The starting design is an antibody Fv with no reliably predicted placement on its target, a DUF1108 family protein from Staphylococcus aureus. All structures and binding outcomes here are computed predictions, and none comes from an assay.

Target sequence: MLIETIATGSSGFNVDGFDFQLRVKKRAYSVEIVVLDHEGNSIDGLLVSDENDLYTALDILKQSIYEWIENNTDEQDRLINLVMKW

Starting design: VH: EVQLVESGAEVKKPGSSVKVSCKASGGSLTDLGVTWVRQAPGQGLEWVGGFTFIDGTVNYAQKFQGRVTITADESTSTAYMELTSLTSEDTAVYYCARTESFGSSFFDPWGQGTLVTVSS VL: DIQLTQSPSSLSASVGDRVTITCQASQDIGTGLNWYQQKPGKAPNLLIYDAKIRYTGVPSRFRGSGSGTDFTFTISSLQPEDIATYYCQQYYSIPPTFGQGTRLEIK

The two are predicted to dock like this:
């Protein structure tokens, strides 16, 4: 029995027109949450001690996503994506 | 929230033995492991050995093989580390820490540490 | 056994500085490396798991990176409460081993 990892899952999502992946590994007493860019590179990650703190952890990681967009995407593309949401 | 509480400081003579306890509070150790790490004064961290409850596996650092015995009592959520044939080089703070596995995990939380002083 | 070598052994920096500590493994350990903070008189605390994953409650100014043999731990803007000794620890194989530590002081 693997006590360190019980389940692993991933899901794609979009923020401001840019694609990301959330990778989750459930362990016996903790949850790993990693945000990946569209190429599979890690942007940020948290090890959370309680599944009830998962939403708080996602809010923290959301700030890292916005910082990544600011630093790694073209300003023109950001503006186009924003307008396309209207 | 699990906390690990260790037994009190000990002063020992060379050649004797010491047994340090590590009790979990606010939780259980029944599906976890416990590791022991020591730190000599002003020095770094050195792994001593560890025990996993789920399969009863015990691993010791080669340096301590034959002198250390790590055991656990699941009913009291208490782990023990006994070190024999003590010398002054064994003077250190001995920490216990929770682990899920030795080859795929991290150590958290840690006990407060037990100072063992070996002097003639 | 896998040897971990930290650099520097000690350093002094000012509040607000970017601090970088490295850890070099004697063999490829993938991402199997953790970082701990130890304040004087206290047990170590886990900061970074698996090279890059921050433990819950660890401020975002603490970051880890690297894989293979070369790992980096960074504090982006040093705070007064960050005075501590920092240790890397590999969990790739038994026995787990620690770096020798890096003592960080504030100027």
């Amino acid at each position: 029995m693997l006590i360190e990892t019980i389940a692993t899952g991933s899901s794609g999502f979009n923020v401001d027109g840019f694609d990301f992946q959330l990778r989750v590994k459930k362990r016996a007493y903790s949850v790993e949450i990693v945000v990946l860019d569209h190429e599979g590179n890690s942007i940020d990650g948290l090890l959370v001690s309680d599944e009830n703190d998962l939403y708080t952890a996602l809010d923290i990681l959301k700030q890292s996503i916005y910082e990544w967009i600011e630093n790694n995407t073209d300003e023109q593309d950001r503006l186009i994506n924003l307008v396309m949401k209207w | 929230e699990v906390q690990l509480v260790e037994s009190g400081a000990e002063v020992k003579k060379p050649g004797s033995s010491v047994k340090v306890s590590c009790k979990a509070s606010g939780g259980s150790l029944t599906d976890l492991g416990v590791t022991w790490v020591r730190q000599a004064p002003g020095q770094g961290l050195e792994w001593v050995g560890g025990f996993t409850f789920i399969d009863g596996t015990v691993n010791y650092a080669q340096k301590f093989q034959g002198r250390v015995t790590i055991t656990a009592d699941e009913s009291t959520s208490t782990a023990y580390m006994e070190l024999t044939s003590l010398t002054s080089e064994d003077t250190a703070v001995y920490y216990c820490a929770r682990t899920e596995s030795f080859g795929s995990s991290f150590f958290d939380p840690w006990g407060q540490g037990t100072l063992v002083t070996v002097s003639s | 056994d896998i040897q971990l070598t930290q650099s520097p052994s000690s350093l002094s920096a000012s509040v607000g500085d970017r601090v970088t500590i490295t850890c070099q493994a004697s063999q490829d350990i993938g991402t199997g490396l953790n970082w701990y903070q130890q304040k004087p008189g206290k047990a170590p605390n886990l900061l970074i798991y698996d090279a890059k994953i921050r433990y819950t409650g660890v401020p975002s100014r603490f970051r880890g990176s690297g894989s293979g043999t070369d790992f980096t731990f960074t504090i982006s803007s040093l705070q007064p409460e960050d005075i501590a000794t920092y240790y890397c620890q590999q969990y790739y194989s038994i026995p787990p081993t620690f770096g020798q530590g890096t003592r960080l002081e504030i100027k």

HC and LC mark the antibody's heavy and light chains, each numbered sequentially. Every variant is built on and compared with the current lead, initially the starting design.

What happens with tryptophan in place of HC Ser105 in CDR-H3, plus valine in place of LC Ile53, histidine in place of LC Arg54 and asparagine in place of LC Thr56 in CDR-L2? The original residues have no assignable contacts.

Result: Predicted binding is reduced. The variant's placement is also uncertain, so contacts cannot explain the loss.

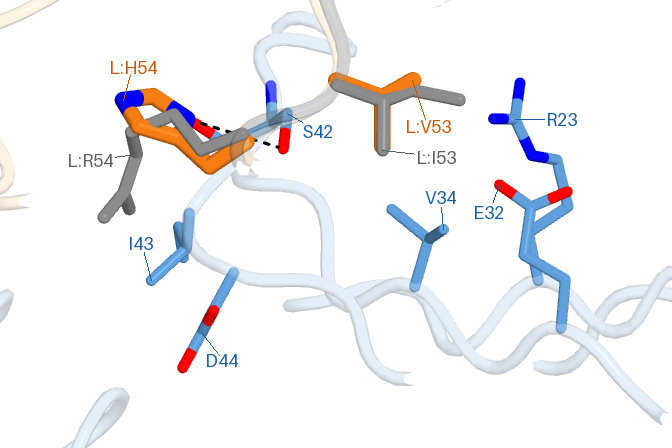
The swaps to LC His54 and Val53 near target Glu32, Val34 and Asp44, with the old binder overlaid on the new pose, old side chains gray, new ones orange and target residues blue. Only one of the repeated predictions is pictured each time, with dashes for its possible hydrogen bonds; the text follows the consensus of the predictions, so the two can differ.

What about threonine in place of HC Ile54 in CDR-H2 and glutamate in place of HC Ser105? Neither original residue has a known partner.

Result: Predicted binding is essentially unchanged, and the pose stays unresolved. The starting design remains the current lead.

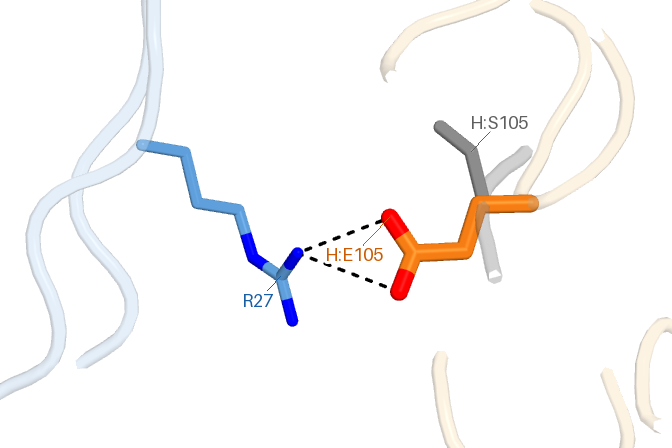
Glutamate in place of HC Ser105, with target Arg27.

How does the design fare with tryptophan in place of HC Leu32 in CDR-H1 and phenylalanine in place of framework residue LC Tyr49? Their starting contacts are likewise unknown.

Result: Predicted affinity increases greatly, and this variant becomes the current lead. A defined pose emerges, with HC Trp32 against target Tyr29 and LC Phe49 against target Arg27, Glu32 and Leu47. A broader ring at one site and the loss of a hydroxyl at the other may favor nonpolar packing, though their contributions cannot be separated.

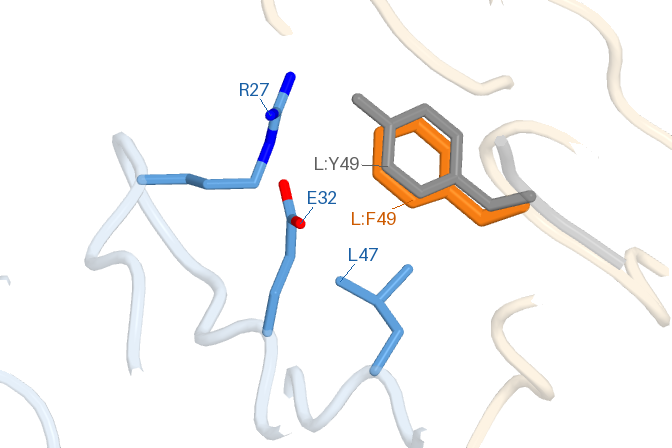
Phenylalanine in place of LC Tyr49, with target Arg27, Glu32 and Leu47.

What follows from glutamate in place of HC Asp108 in CDR-H3 and leucine in place of LC Tyr55 in CDR-L2? The aspartate grazes target Tyr29 and Ser49, while the tyrosine lies against target Leu47 and Ser49, hydrogen-bonding to the latter.

Result: The variant outperforms the current lead in silico, and both swaps are kept. HC Glu108 now hydrogen-bonds to target Ser49, and LC Leu55 rests on target Leu47. HC Arg98 gains a hydrogen bond to the target Ser49 backbone, and LC Thr56 meets target Ala57. The longer acid plausibly takes over the polar role while leucine preserves the hydrophobic contact.

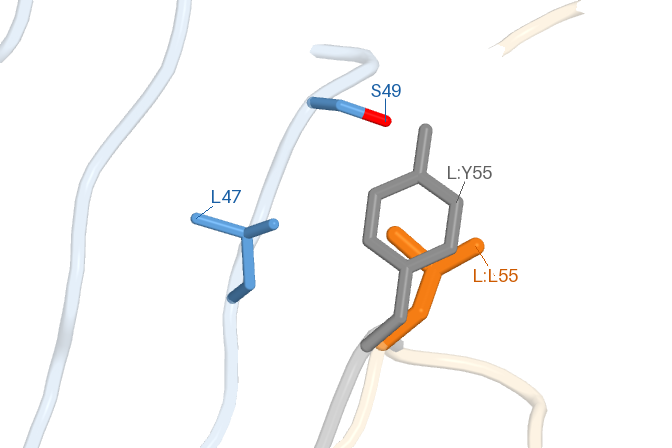
Leucine in place of LC Tyr55, with target Leu47 and Ser49.

How does CDR-H3 respond to glycine in place of HC Ser101 and tryptophan in place of HC Ser105? The first serine has no stable target contact, and the second only brushes target Arg27.

Result: Predicted affinity holds about level, so neither swap is kept. Neither new residue steadily engages the target. HC Glu100 trades its salt bridge with target Arg27 for hydrogen bonds to the backbone of target Ala28, Tyr29 and Ser30, and LC Phe49 loses target Glu32. These changes may cancel out.

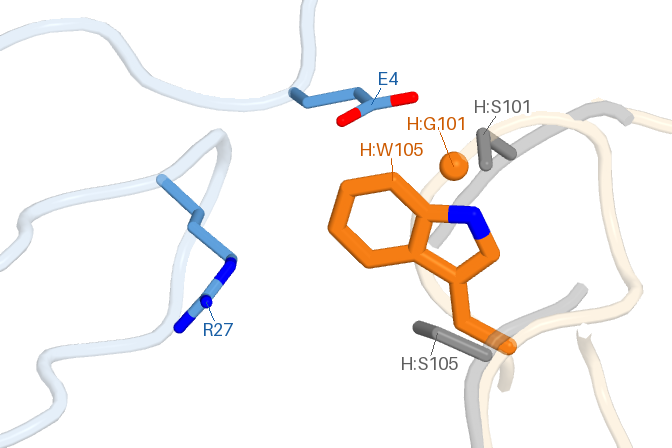
The swaps to HC Trp105 and Gly101, with target Glu4 and Arg27.

What comes of glycine in place of HC Arg98 and glutamine in place of HC Phe106? Both CDR-H3 residues lean on target Tyr29. The arginine also bonds to the target Ser49 backbone, and the phenylalanine contacts target Leu47.

Result: Predicted binding is sharply reduced, and the swaps are dropped. No dependable pose remains, perhaps because two large side chains around target Tyr29 are lost together.

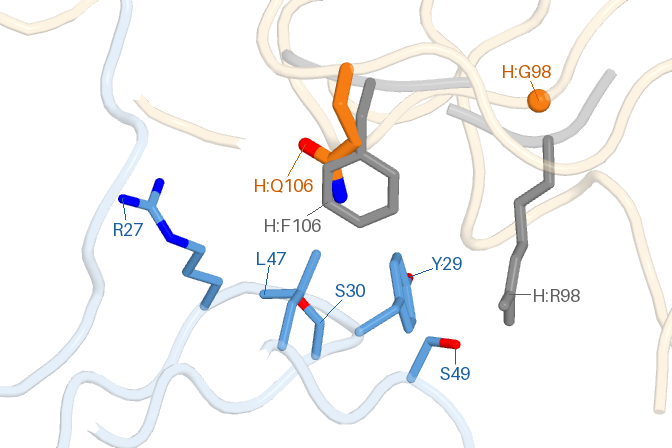
The swaps to HC Gln106 and Gly98, with target Tyr29, Leu47 and Ser49.

What if valine goes in place of HC Thr99, leucine in place of HC Ser105, proline in place of LC Ile53 and tyrosine in place of LC Leu55? The HC residues skim target Tyr29 and Arg27, respectively. LC Ile53 sits against target Glu32, Leu46 and Leu47, and LC Leu55 against target Leu47.

Result: This variant underperforms badly in silico and cannot be placed reliably. Proline may distort CDR-L2 where it meets the target strand, although the other swaps could share the blame.

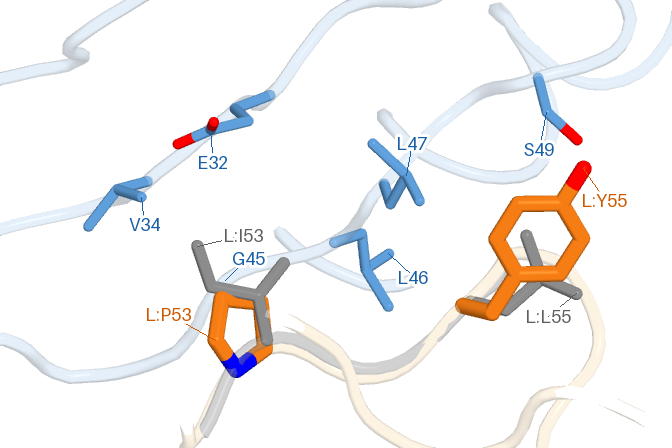
The swaps to LC Pro53 and Tyr55, overlaid on the earlier pose, with target Glu32, Leu46 and Leu47.

What is the effect of tyrosine in place of HC Phe106, serine in place of LC Lys52, glutamine in place of LC Leu55 and asparagine in place of LC Tyr92? The phenylalanine contacts target Tyr29 and Leu47, the leucine shares target Leu47, and the other two lack steady partners.

Result: Predicted affinity decreases, and the current lead stands. HC Tyr106 keeps its packing and hydrogen-bonds to target Ser30, but HC Arg98, Glu100 and Glu108 each lose a hydrogen bond. LC Gln55 only grazes target Leu46 and Leu47. The added hydroxyl may disturb the polar network, and glutamine probably suits those leucines poorly.

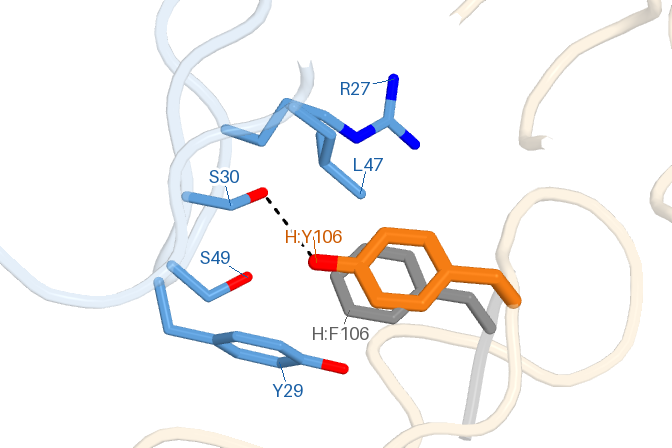
Tyrosine in place of HC Phe106, with target Tyr29, Ser30 and Leu47.

How about isoleucine in place of HC Val34, aspartate in place of HC Gly56, glycine in place of HC Ser101 and tyrosine in place of HC Phe102? These residues span the three HC loops, and none consistently touches the target.

Result: Predicted binding is improved, and all four swaps enter the current lead. HC Tyr102 lies against target Met1 and Leu2 and hydrogen-bonds to the Met1 backbone. HC Gly101 brushes target Leu2, while HC Ile34 and Asp56 make no lasting contact. HC Glu100 again exchanges its salt bridge for bonds to the target backbone. That shift brought no net gain earlier, so the tyrosine is a plausible but unproven contributor.

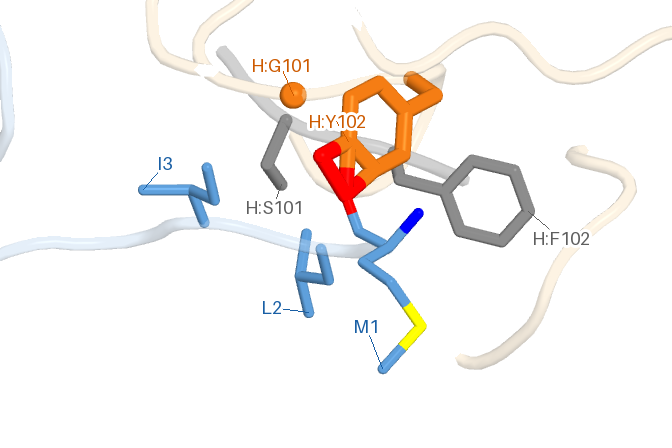
The swaps to HC Tyr102 and Gly101, with target Met1, Leu2 and Ile3.

What do asparagine in place of HC Asp55 and aspartate in place of HC Glu108 do? HC Asp55, in CDR-H2, lightly touches target Met1, and HC Glu108 hydrogen-bonds to target Ser49.

Result: The pair underperforms in silico and is set aside. HC Asp108 still bonds to target Ser49, but HC Asn55 has no stable contact. HC Glu100 loses its packing against target Arg27, as does HC Tyr102 against target Met1, while LC Tyr91 gains target Ile3. The shorter acid may need a less favorable loop position to reach its partner.

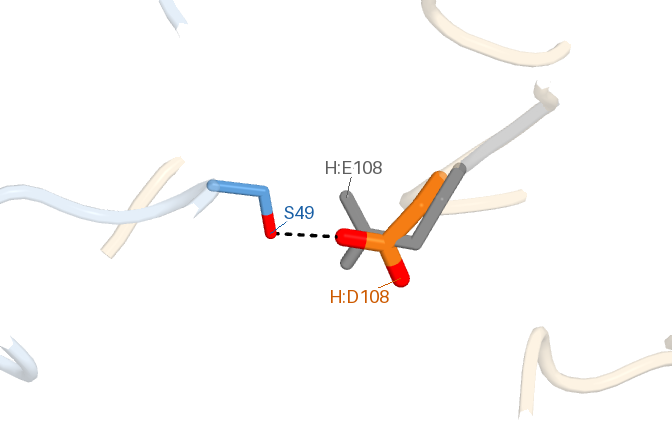
Aspartate in place of HC Glu108, with target Ser49.

What happens with arginine in place of HC Ile54, methionine in place of HC Arg98 and histidine in place of both LC Phe49 and LC Ile53? HC Ile54 has no steady partner, and HC Arg98 engages target Tyr29 and Ser49. The LC pair covers target Arg27, Glu32 and Gly45 through Leu47.

Result: Predicted affinity decreases steeply, with no trustworthy pose. Methionine cannot reproduce arginine's hydrogen bond, and the more polar histidines may fit poorly around target Leu47.

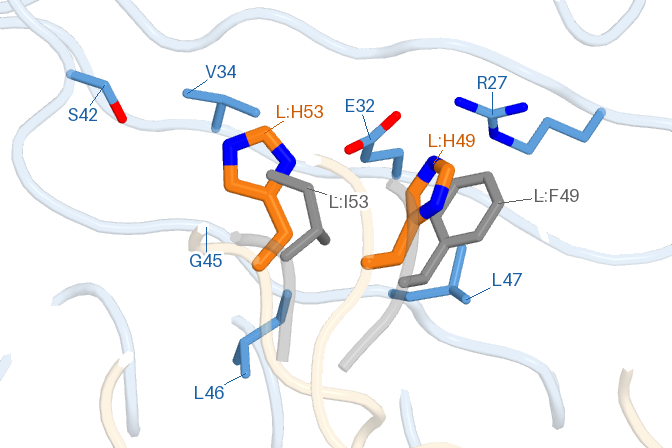
The swaps to LC His53 and His49, with target Arg27, Glu32 and Leu47.

How do lysine in place of HC Tyr102 and valine in place of LC Thr56 compare? The tyrosine holds target Met1 and Leu2. The threonine touches target Ala57 and bonds to the target Leu47 backbone through both its side chain and its backbone.

Result: Predicted binding is about unchanged, and the current lead stays. HC Lys102 finds no lasting contact. LC Val56 retains the backbone bond and target Ala57, and adds packing against target Asp53. Either the lost contacts matter little or valine's packing compensates.

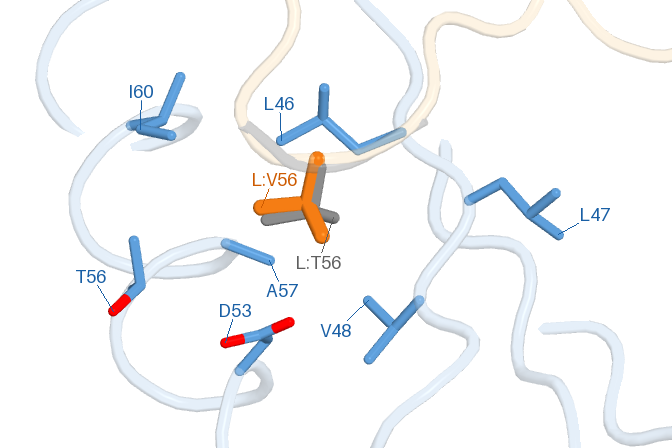
Valine in place of LC Thr56, with target Leu47, Asp53 and Ala57.

What about alanine in place of HC Ser104, asparagine in place of LC Phe49, tyrosine in place of LC Arg54 and glutamine in place of LC Leu55? The serine grazes target Leu2, and the phenylalanine and leucine share target Leu47. The arginine forms a salt bridge with target Asp44, rests on target Leu46 and pairs its backbone with target Gly45 and Leu47.

Result: Predicted binding is greatly reduced, and the placement becomes uncertain. Removing a charge pair along with hydrophobic cover probably undermines the hold on this strand.

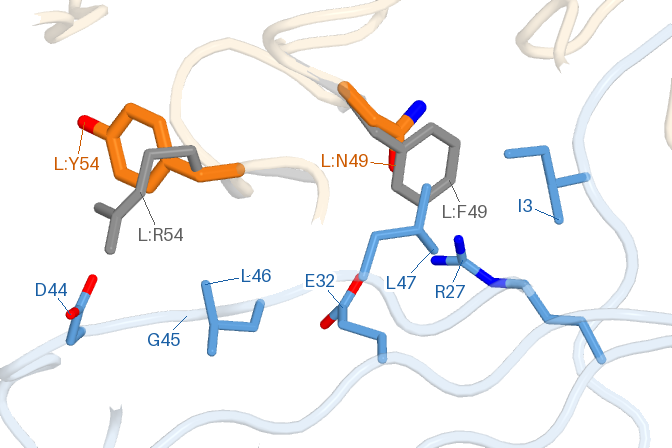
The swaps to LC Tyr54 and Asn49, with target Arg27, Asp44 and Leu47.

What comes of combining tyrosine in place of HC Phe106 with aspartate in place of HC Glu108? The phenylalanine nestles among target Tyr29, Ser30, Leu47 and Ser49, and the glutamate bonds to target Ser49.

Result: In silico, the variant underperforms by a wide margin. HC Tyr106 hydrogen-bonds to target Ser30 but packs only against target Leu47. HC Asp108 keeps its bond, and HC Glu100 regains the salt bridge with target Arg27. The new polar contacts apparently fail to repay the lost ring packing.

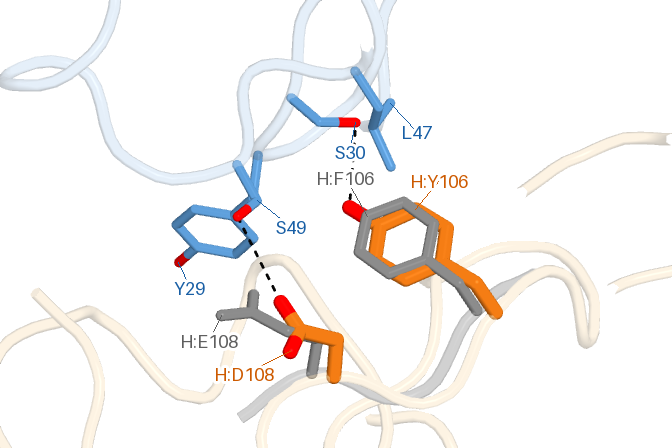
The swaps to HC Tyr106 and Asp108, with target Tyr29, Ser30, Leu47 and Ser49.

What if tryptophan goes in place of HC Ile54, phenylalanine in place of HC Glu100, methionine in place of HC Glu108 and valine in place of LC Thr56? HC Ile54 lacks steady contacts, HC Glu100 hydrogen-bonds along target Ala28 to Ser30, HC Glu108 bonds to target Ser49, and LC Thr56 meets target Leu47 and Ala57.

Result: A large decrease in predicted affinity follows, with no clear pose. Valine was tolerated in an earlier combination, so losing both glutamates' hydrogen bonds seems a likelier cause.

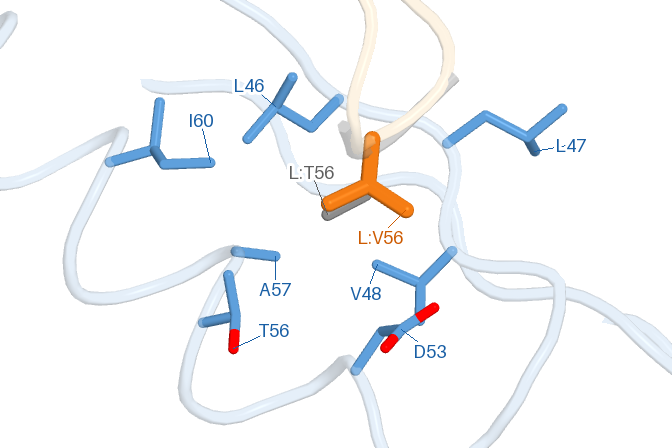
Valine in place of LC Thr56, with target Leu47, Ala57 and Ile60.

The best design overall, predicted to bind far better than the start, carries HC Trp32, Ile34, Asp56, Gly101, Tyr102 and Glu108 with LC Phe49 and Leu55.

Final design: VH: EVQLVESGAEVKKPGSSVKVSCKASGGSLTDWGITWVRQAPGQGLEWVGGFTFIDDTVNYAQKFQGRVTITADESTSTAYMELTSLTSEDTAVYYCARTEGYGSSFFEPWGQGTLVTVSS VL: DIQLTQSPSSLSASVGDRVTITCQASQDIGTGLNWYQQKPGKAPNLLIFDAKIRLTGVPSRFRGSGSGTDFTFTISSLQPEDIATYYCQQYYSIPPTFGQGTRLEIK

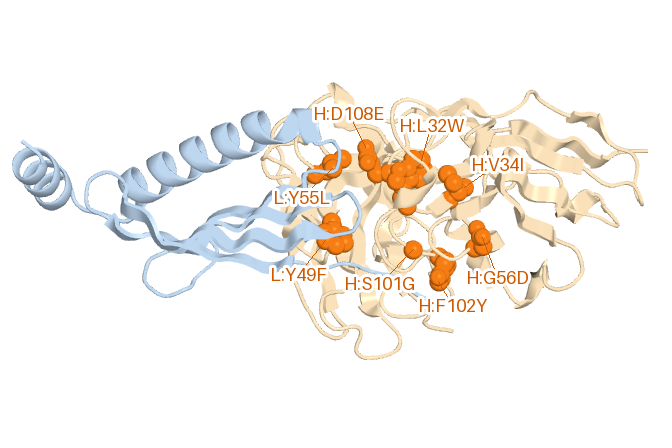
The final complex, with the target pale blue, the binder pale orange and side chains that differ from the start as orange spheres.

What does this target want from a binder? The predictions favor nonpolar cover for target Tyr29 and Leu47, supplied by aromatic rings at HC 32, HC 106 and LC 49 and branched aliphatic side chains at LC 53 and 55. Around that core they favor hydrogen bonds: HC Glu100 to the target Ala28 to Ser30 backbone, and HC Arg98 and Glu108 to target Ser49. CDR-L2 pairs its backbone with the target strand, while LC Arg54 and Arg63 complement target Asp44. HC 102 and LC 56 appear more tolerant.

Since swaps always came in groups, the cautions are inferences. The predictions argue against polar replacements around target Leu47, tyrosine at HC 106, the shorter acid at HC 108, proline at LC 53, and removing the charged side chains that ring the hydrophobic core.